# Mutating a nanobody against a thioredoxin-like protein

The target is a thioredoxin-like fold domain-containing protein from Bacillota.

Target sequence: MKNIKVIYLESETCGVCHALQPRVEEVTEQEGIALEVINVTQHPEVASQYQVLTVPVAIVFVGEREFARQGRFIDMELFEKQLQQAKEFVQMEDYPS

Starting nanobody, numbered sequentially along the chain: EVQLVESGGRLVRTGGSLRLSCAASGRTSSIIDMGWFRQAPGKEREVVAAIVISEGETWHADFVKGRFTISRDNAKNTVYLQMNSLKPEDTAVYYCAATEQDPDTGLQTSYWGQGTQVTVSS

Computed backbone of the complex, before any changes:
């Protein structure tokens, strides 16, 4: 999907992250949106960059800009809506410069 | 609203120990996590440690693992950062942070304290 990606922050010891990750992968695949899964234990600079205290966090980007995020208690129905809203936003941005 | 008050920052020697505390007040029922960021002069703010309030699960950055320990006292809505084996590179302003998450929408709001200075001398 043009300019839309999801960053999913997790850690090796986060059971909730691992339990939820397959669903996040499924939803992003269904929406045709790129997903990057980042281990914050291995890459603490990423957690700092996005000012993330605890995982999981799912951040939706449009280009370089954060469009939306949820953390810890991620509502998957809302997550799907956020992805759809990002797609609608990109379509509008593509027409007007 | 939520107010966060840090305390405990001071000058200590290399190899020393220090305990920071952060007390949360106000409408704290929707806070899902609390933790610590730090910012050294000329550097970007970096996450140090965090704790999930409802479950007590903790996370520590690799650069402090084994030296710093986050803990909490839920009765007082207070988190602590125990800092051992301090090094000069730990010198920074330490900020307490908390995340509120709306239970209906999932949207997050971040709260920050004023910061407390930790200085580690050689």
């Amino acid at each position: 999907m043009k300019n839309i990606k999801v960053i999913y922050l997790e850690s090796e010891t986060c059971g909730v992250c691992h339990a939820l990750q397959p669903r996040v992968e499924e939803v992003t695949e269904q929406e045709g949106i790129a997903l990057e899964v980042i281990n914050v234990t291995q890459h603490p600079e990423v957690a700092s960059q996005y000012q993330v205290l605890t995982v999981p966090v799912a951040i939706v980007f449009v280009g370089e800009r954060e469009f939306a995020r949820q953390g810890r208690f991620i509502d998957m129905e809302l997550f799907e809506k956020q992805l759809q809203q990002a797609k609608e936003f990109v379509q509008m941005e593509d027409y007007p410069s | 609203e939520v107010q966060l008050v840090e305390s405990g920052g001071r000058l200590v020697r290399t190899g020393g120990s220090l305990r920071l505390s952060c007390a949360a007040s106000g409408r704290t029922s929707s806070i899902i996590d609390m933790g610590w960021f730090r910012q050294a002069p000329g550097k970007e703010r970096e996450v140090v440690a965090a704790i999930v309030i409802s479950e007590g699960e903790t996370w520590h950055a690799d650069f402090v693992k084994g030296r710093f320990t986050i803990s909490r006292d839920n009765a007082k809505n207070t988190v602590y950062l125990q800092m051992n084996s301090l090094k000069p590179e730990d010198t920074a302003v330490y900020y307490c942070a908390a995340t509120e998450q709306d239970p209906d929408t999932g949207l997050q709001t971040s709260y920050w304290g004023q910061g407390t200075q930790v200085t580690v001398s050689s």

All structures and binding effects described here are computed predictions, not measurements.

## CDR1 beside the target's Phe73

The first step is I32V, which trims a CDR1 isoleucine resting against the target's Phe73. The mutation is predicted to be harmless, with no gain. Valine has no lasting contact with the target, which suggests that this touch on Phe73 contributes little. The starting sequence remains the working design.

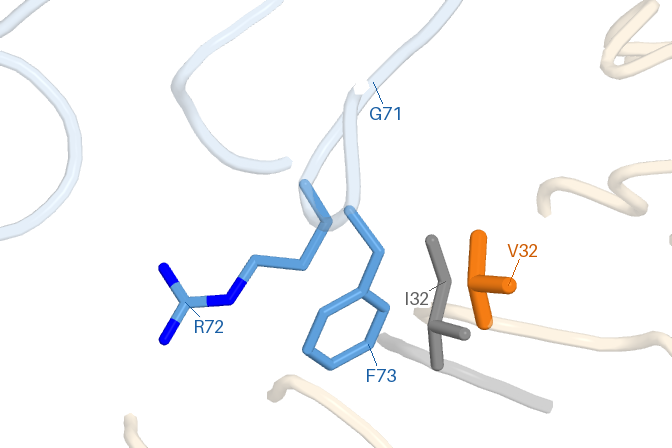
I32V near the target's Gly71, Arg72 and Phe73, with the old side chain gray, the new one orange and target residues blue. Throughout, dashed lines are the polar contacts of just the one model drawn; the text counts only contacts that most of the models share.

## CDR3 along the target's strand and neighboring helix

Q108M replaces a CDR3 glutamine that hydrogen-bonds to the backbone of the target's Gly71. It is predicted to improve binding and enters the working design. Met108 lies along the target strand at Arg69, Gln70 and Gly71, and the binder's Trp59 gains a hydrogen bond to the backbone of the target's Leu53. A flexible, nonpolar side chain probably fits this surface at a lower cost in shed water than an amide.

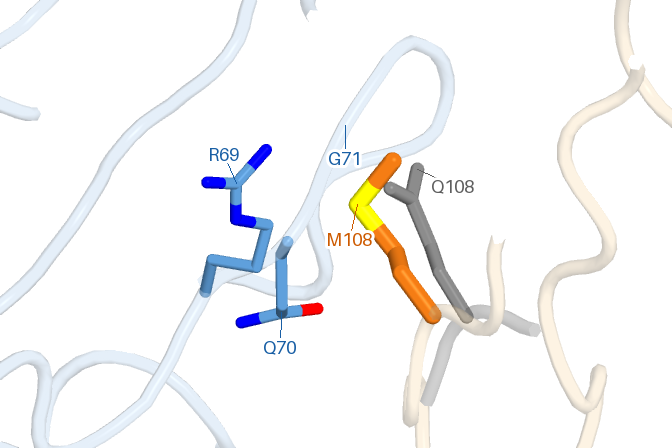
Q108M with the target's Arg69, Gln70 and Gly71.

In T99S/L107Q, the old Thr99 grazes the target's Leu53, while Leu107 has no regular partner. The pair is predicted to be helpful, and both are kept. Ser99 still grazes Leu53, Gln107 meets the target's Ala68, and Met108 forms a main-chain hydrogen bond with the backbone of the target's Arg69, although the Trp59 bond disappears. Closer pairing with the strand may explain the gain, but neither mutation can be credited alone.

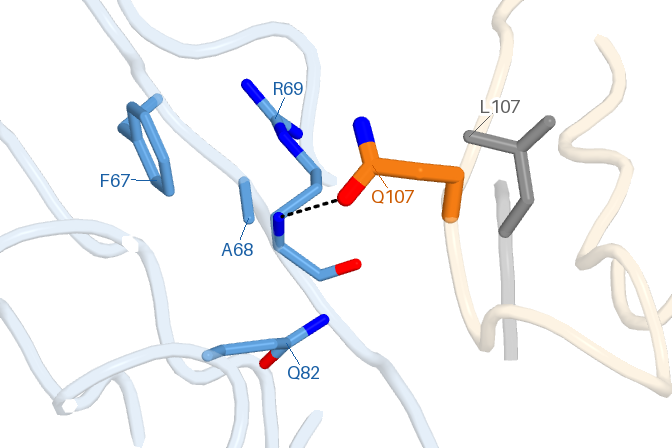
L107Q with the target's Phe67, Ala68, Arg69 and Gln82.

D104V removes a CDR3 charge that has no consistent contact with the target. Predicted binding is essentially unchanged, so Asp104 stays. The valine only brushes the target's Leu78, probably burying too little surface to matter. Elsewhere, the binder's Gln101 settles against the target's Gln70, while its Val47 stops leaning on the target's Ser48.

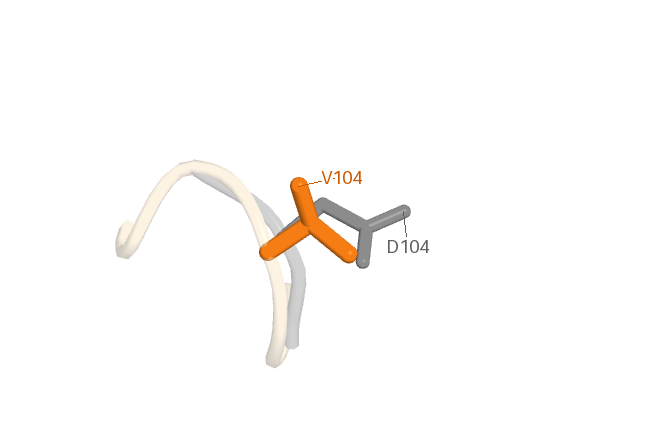
D104V, with no target residue near enough to draw.

G106A adds a methyl group where glycine skims the target's Arg69, Gln70 and Leu78. This step is predicted to improve binding and is carried forward. Ala106 sits against Gln70 and Leu78, plausibly filling a small space between strand and helix. Alanine may also stiffen the loop.

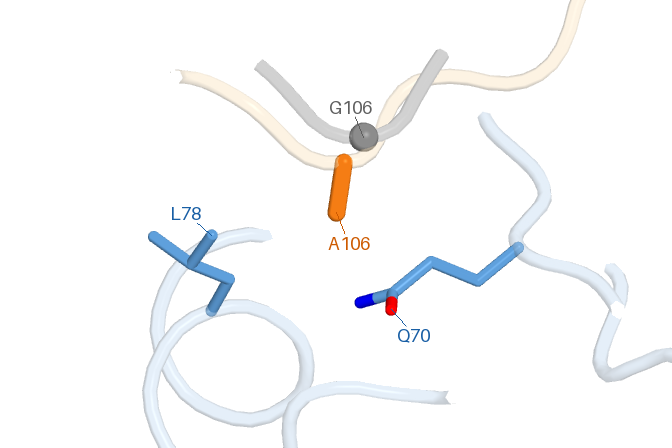
G106A with the target's Gln70 and Leu78.

With Ala106 in place, D104V comes up again, and Asp104 now lightly contacts the target's Leu78. The mutation is predicted to be harmless but brings no advantage, and it is left out. Valine is just as marginal to Leu78. A new hydrogen bond from the binder's Asp33 to the backbone of the target's Thr54 makes no evident difference.

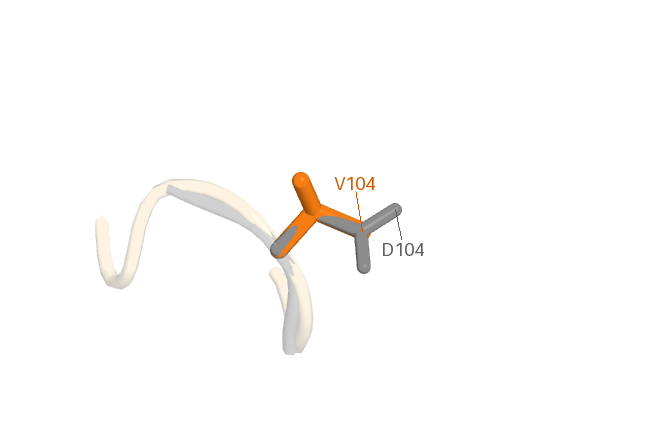
D104V in the Ala106 background, with no target residue within drawing range.

A106L/M108Y enlarges two side chains. Ala106 rests on the target's Gln70 and Leu78, and Met108 lies against Arg69 and Gln70 while pairing with the Arg69 backbone. Together the mutations are predicted to impair binding severely, and they are discarded. Leu106 reaches the target's Asp75 and Leu78, and Tyr108 contacts Arg69 and Gly71 without the backbone pairing. The binder's Gln107 loses both its Ala68 contact and its own hydrogen bond to the Arg69 backbone. Extra bulk at either position may lever CDR3 away from the strand.

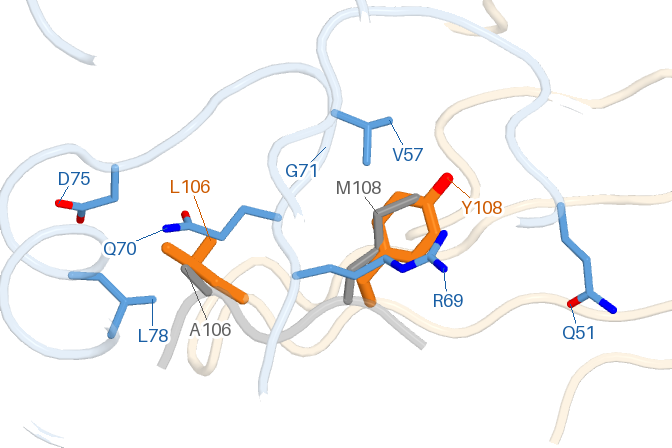
A106L/M108Y with the target's Gln51, Val57, Arg69, Gln70, Gly71, Asp75 and Leu78.

A106G/Q107N removes the methyl that meets the target's Gln70 and Leu78, and shortens the glutamine that engages Ala68 and the Arg69 backbone. The predicted effect is neutral, and the working design stands. Gly106 makes only glancing contacts, while Asn107 hydrogen-bonds to the target's Gln82. Since alanine was favored over glycine earlier, this new bond may compensate for the missing methyl.

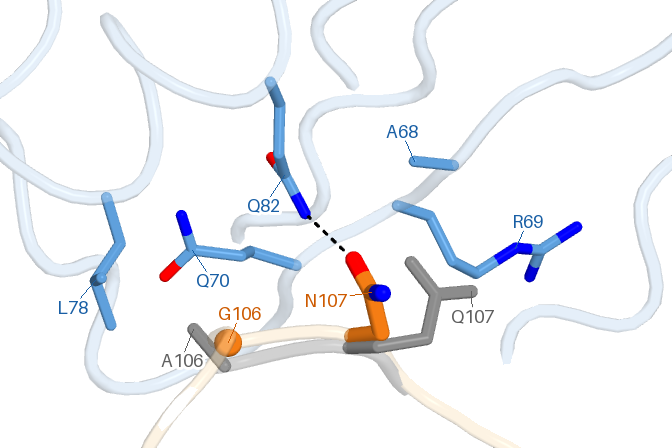
A106G/Q107N with the target's Ala68, Arg69, Gln70, Leu78 and Gln82.

## Around the target's Arg72 and the margins of CDR3

I32Y/E57Q changes Ile32, now against the target's Gly71, and Glu57 of CDR2, which forms a salt bridge with the target's Arg72. The combination is predicted to be very harmful and is dropped. Tyr32 leans on Arg72, Gln57 offers it a neutral hydrogen bond, and the binder's Gln107 lets go of the strand. The ring may displace the binder, or the lost charge may matter, and this step cannot separate the two.

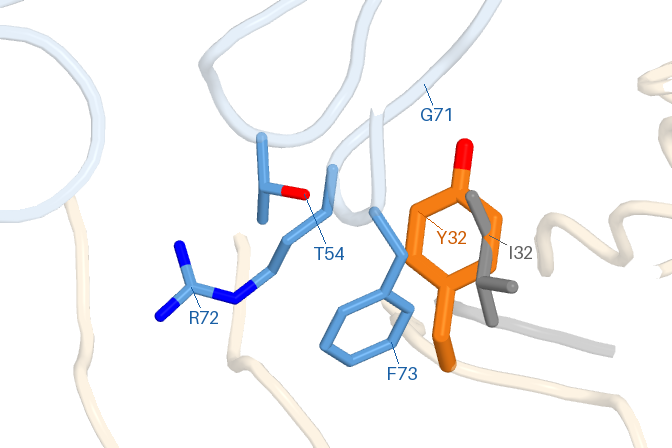
I32Y with the target's Thr54, Gly71, Arg72 and Phe73.

D104V/S110T alters Asp104, at the fringe of the target's Leu78, and Ser110, at the fringe of its Gln51. This pair is predicted to be helpful, and both mutations join the working design. The contacts remain faint and do not explain the gain, and the bond from the binder's Asp33 to the Thr54 backbone also appeared with D104V alone. Because that mutation was neutral in the same background, the benefit probably comes from Thr110, by itself or together with Val104.

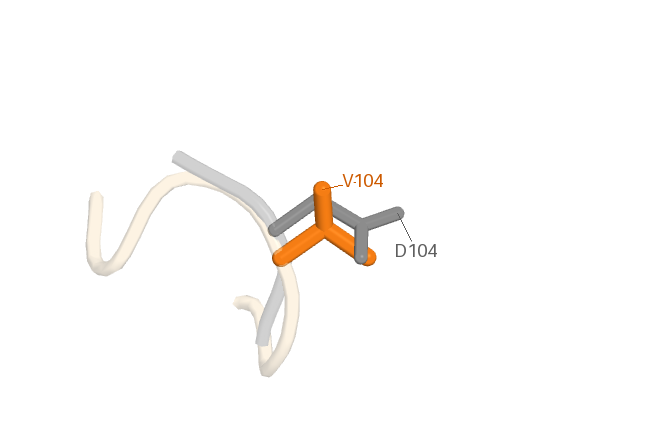
D104V from the D104V/S110T pair, with no target residue close enough to show.

## The face opposite the target's Leu53 and Arg72 loops

G35T/S54N replaces Gly35 in CDR1, which just reaches the target's Leu53, and Ser54 in CDR2, which just reaches its Phe73. The step is predicted to impair binding and is not kept. The nanobody docks differently, with Thr35 brushing the target's Val16 and Phe73 and Asn54 finding no stable partner. Threonine may crowd Leu53, though either mutation could cause the shift.

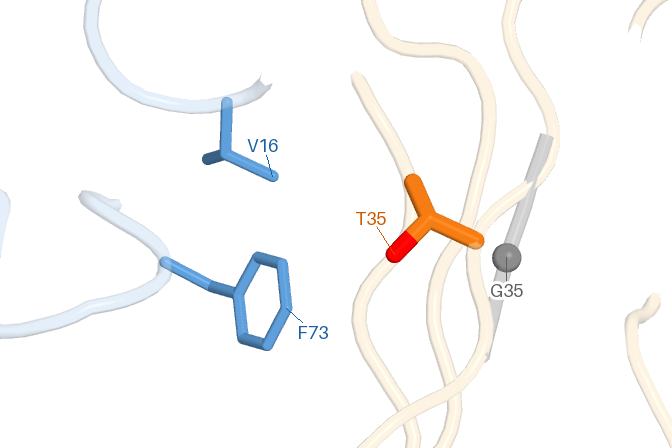
G35T with the target's Val16 and Phe73, the old binder superimposed on the new pose.

A97W puts an indole in place of a methyl that lightly touches the target's Leu53. It is predicted to be strongly harmful, so Ala97 remains. The nanobody can no longer be placed reliably on the target, leaving no contacts to interpret. Most likely, tryptophan takes up room that the Leu53 loop needs.

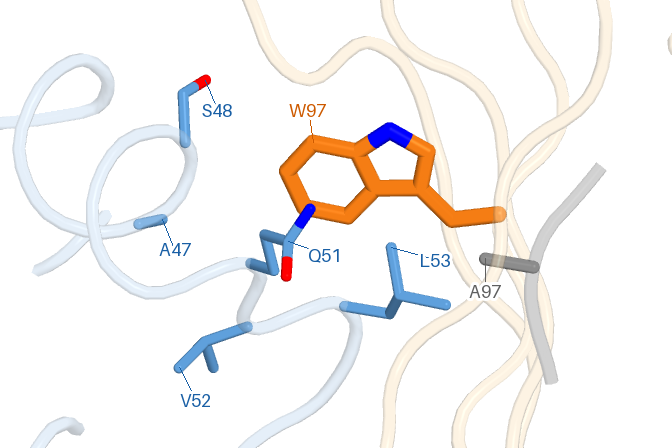
A97W with the target's Ala47, Ser48, Gln51, Val52 and Leu53.

In I51V/T110F, the binder's Ile51 starts in slight contact with the target's Thr54, and Thr110 with its Gln51. The pair is predicted to be harmful and is set aside. Val51 behaves much like isoleucine, while Phe110 presses on the target's Gln51 and Leu53. The framework gains contacts with the target's Pro44 and Ser48, but the binder's Phe37 leaves Gln51, its Val47 loses a backbone hydrogen bond to Ser48, and its Ile32 leaves Gly71. The new ring may tilt the interface, although its effect is not isolated.

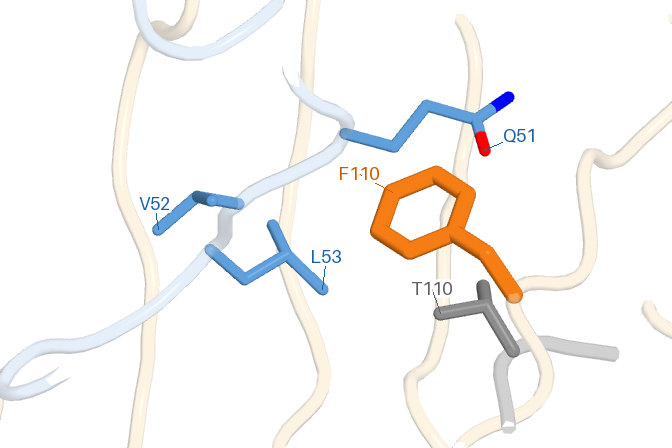
T110F with the target's Gln51, Val52 and Leu53.

A98W/S99F makes aromatics of two small CDR3 residues, both at the edge of the target's Leu53. These mutations are predicted to impair binding greatly, and neither is retained. No dependable bound arrangement emerges. One or both rings may obstruct Leu53 or distort the base of CDR3.

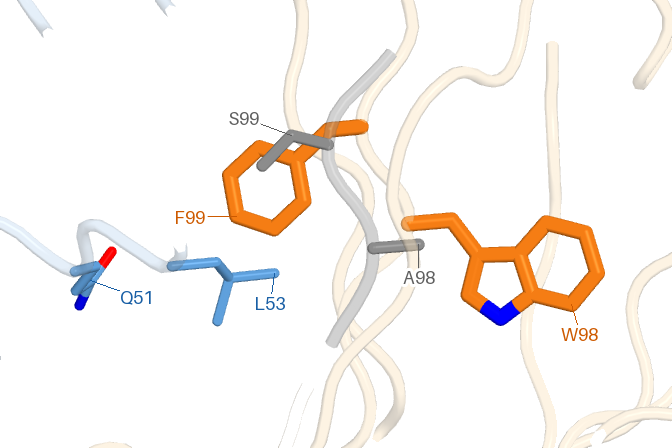
A98W/S99F with the target's Gln51 and Leu53.

E55R reverses the charge of the other CDR2 glutamate that forms a salt bridge with the target's Arg72. The reversal is predicted to be harmless, and with nothing gained, Glu55 stays. Arg55 makes no persistent contact, while the binder's Ile32 moves against Arg72. This bridge appears dispensable, perhaps because Glu57 still pairs with the arginine.

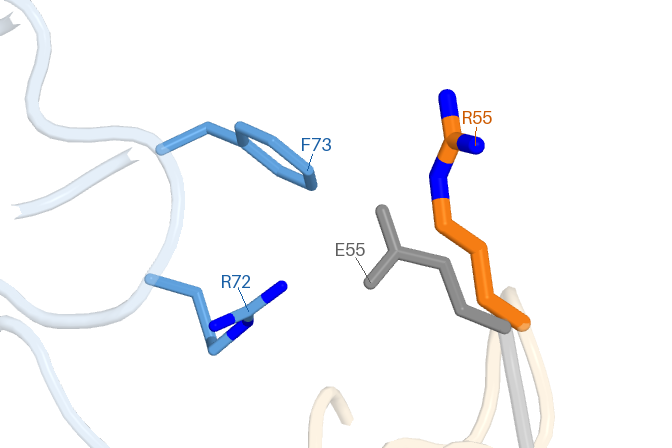
E55R with the target's Arg72 and Phe73.

A50Y/A98I changes Ala50 in CDR2, which sits directly against the target's Leu53, and Ala98, which only skirts it. The step is predicted to be highly harmful and is rejected. The bound position is too uncertain to yield contacts. Crowding around Leu53 is again a reasonable inference, without singling out either mutation.

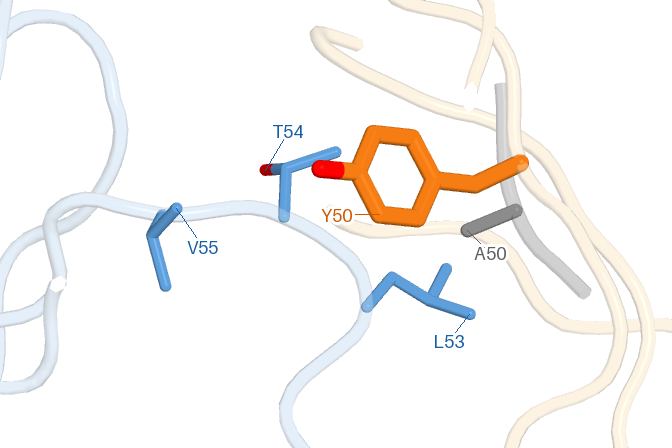
A50Y with the target's Leu53, Thr54 and Val55.

## The interface as a whole

The best design carries T99S/D104V/G106A/L107Q/Q108M/S110T, all in CDR3. Together these are predicted to improve binding greatly over the start, with moderate confidence in the modelled interface.

Final sequence: EVQLVESGGRLVRTGGSLRLSCAASGRTSSIIDMGWFRQAPGKEREVVAAIVISEGETWHADFVKGRFTISRDNAKNTVYLQMNSLKPEDTAVYYCAASEQDPVTAQMTTYWGQGTQVTVSS

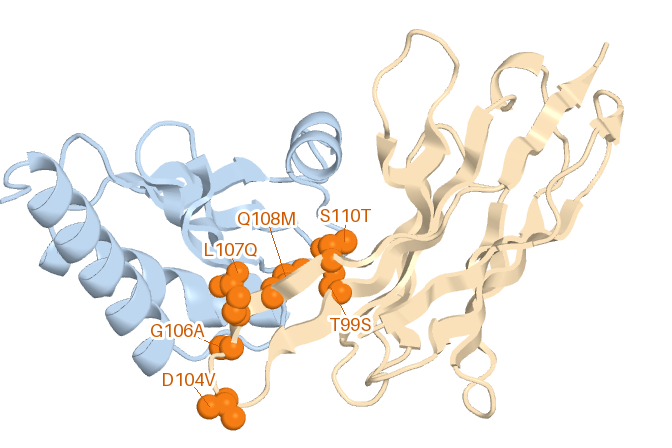
The final complex, with the target pale blue, the binder pale orange and side chains that differ from the start as orange spheres.

The predictions favor a CDR3 that lies closely along the target strand from Ala68 to Gly71. That means a small Ala106 against the target's Gln70 and Leu78, a polar amide at 107, and a flexible Met108 that covers the target's Val57, Arg69 and Gln70 while pairing with the strand backbone. The binder's Gln101 adds hydrogen bonds to the backbone of Gly71 and Phe73. Enlarging 106 and 108 together is strongly disfavored.

The target's loop from Gln51 to Thr54 is held by the binder's hydrogen-bonding Asp33, aromatic Phe37 and Trp112, and compact Ala50 and Val52. Here the predictions favor small side chains at binder positions 35, 50 and 97 to 99, and threonine at 110, although most of that evidence comes from paired mutations. Near the target's Arg72, Glu55 looks expendable, while keeping Glu57 and an aliphatic residue at 32 is the cautious choice. Above all, the predictions favor leaving room for the target's Leu53, since every step that adds an aromatic ring beside it is predicted to impair binding.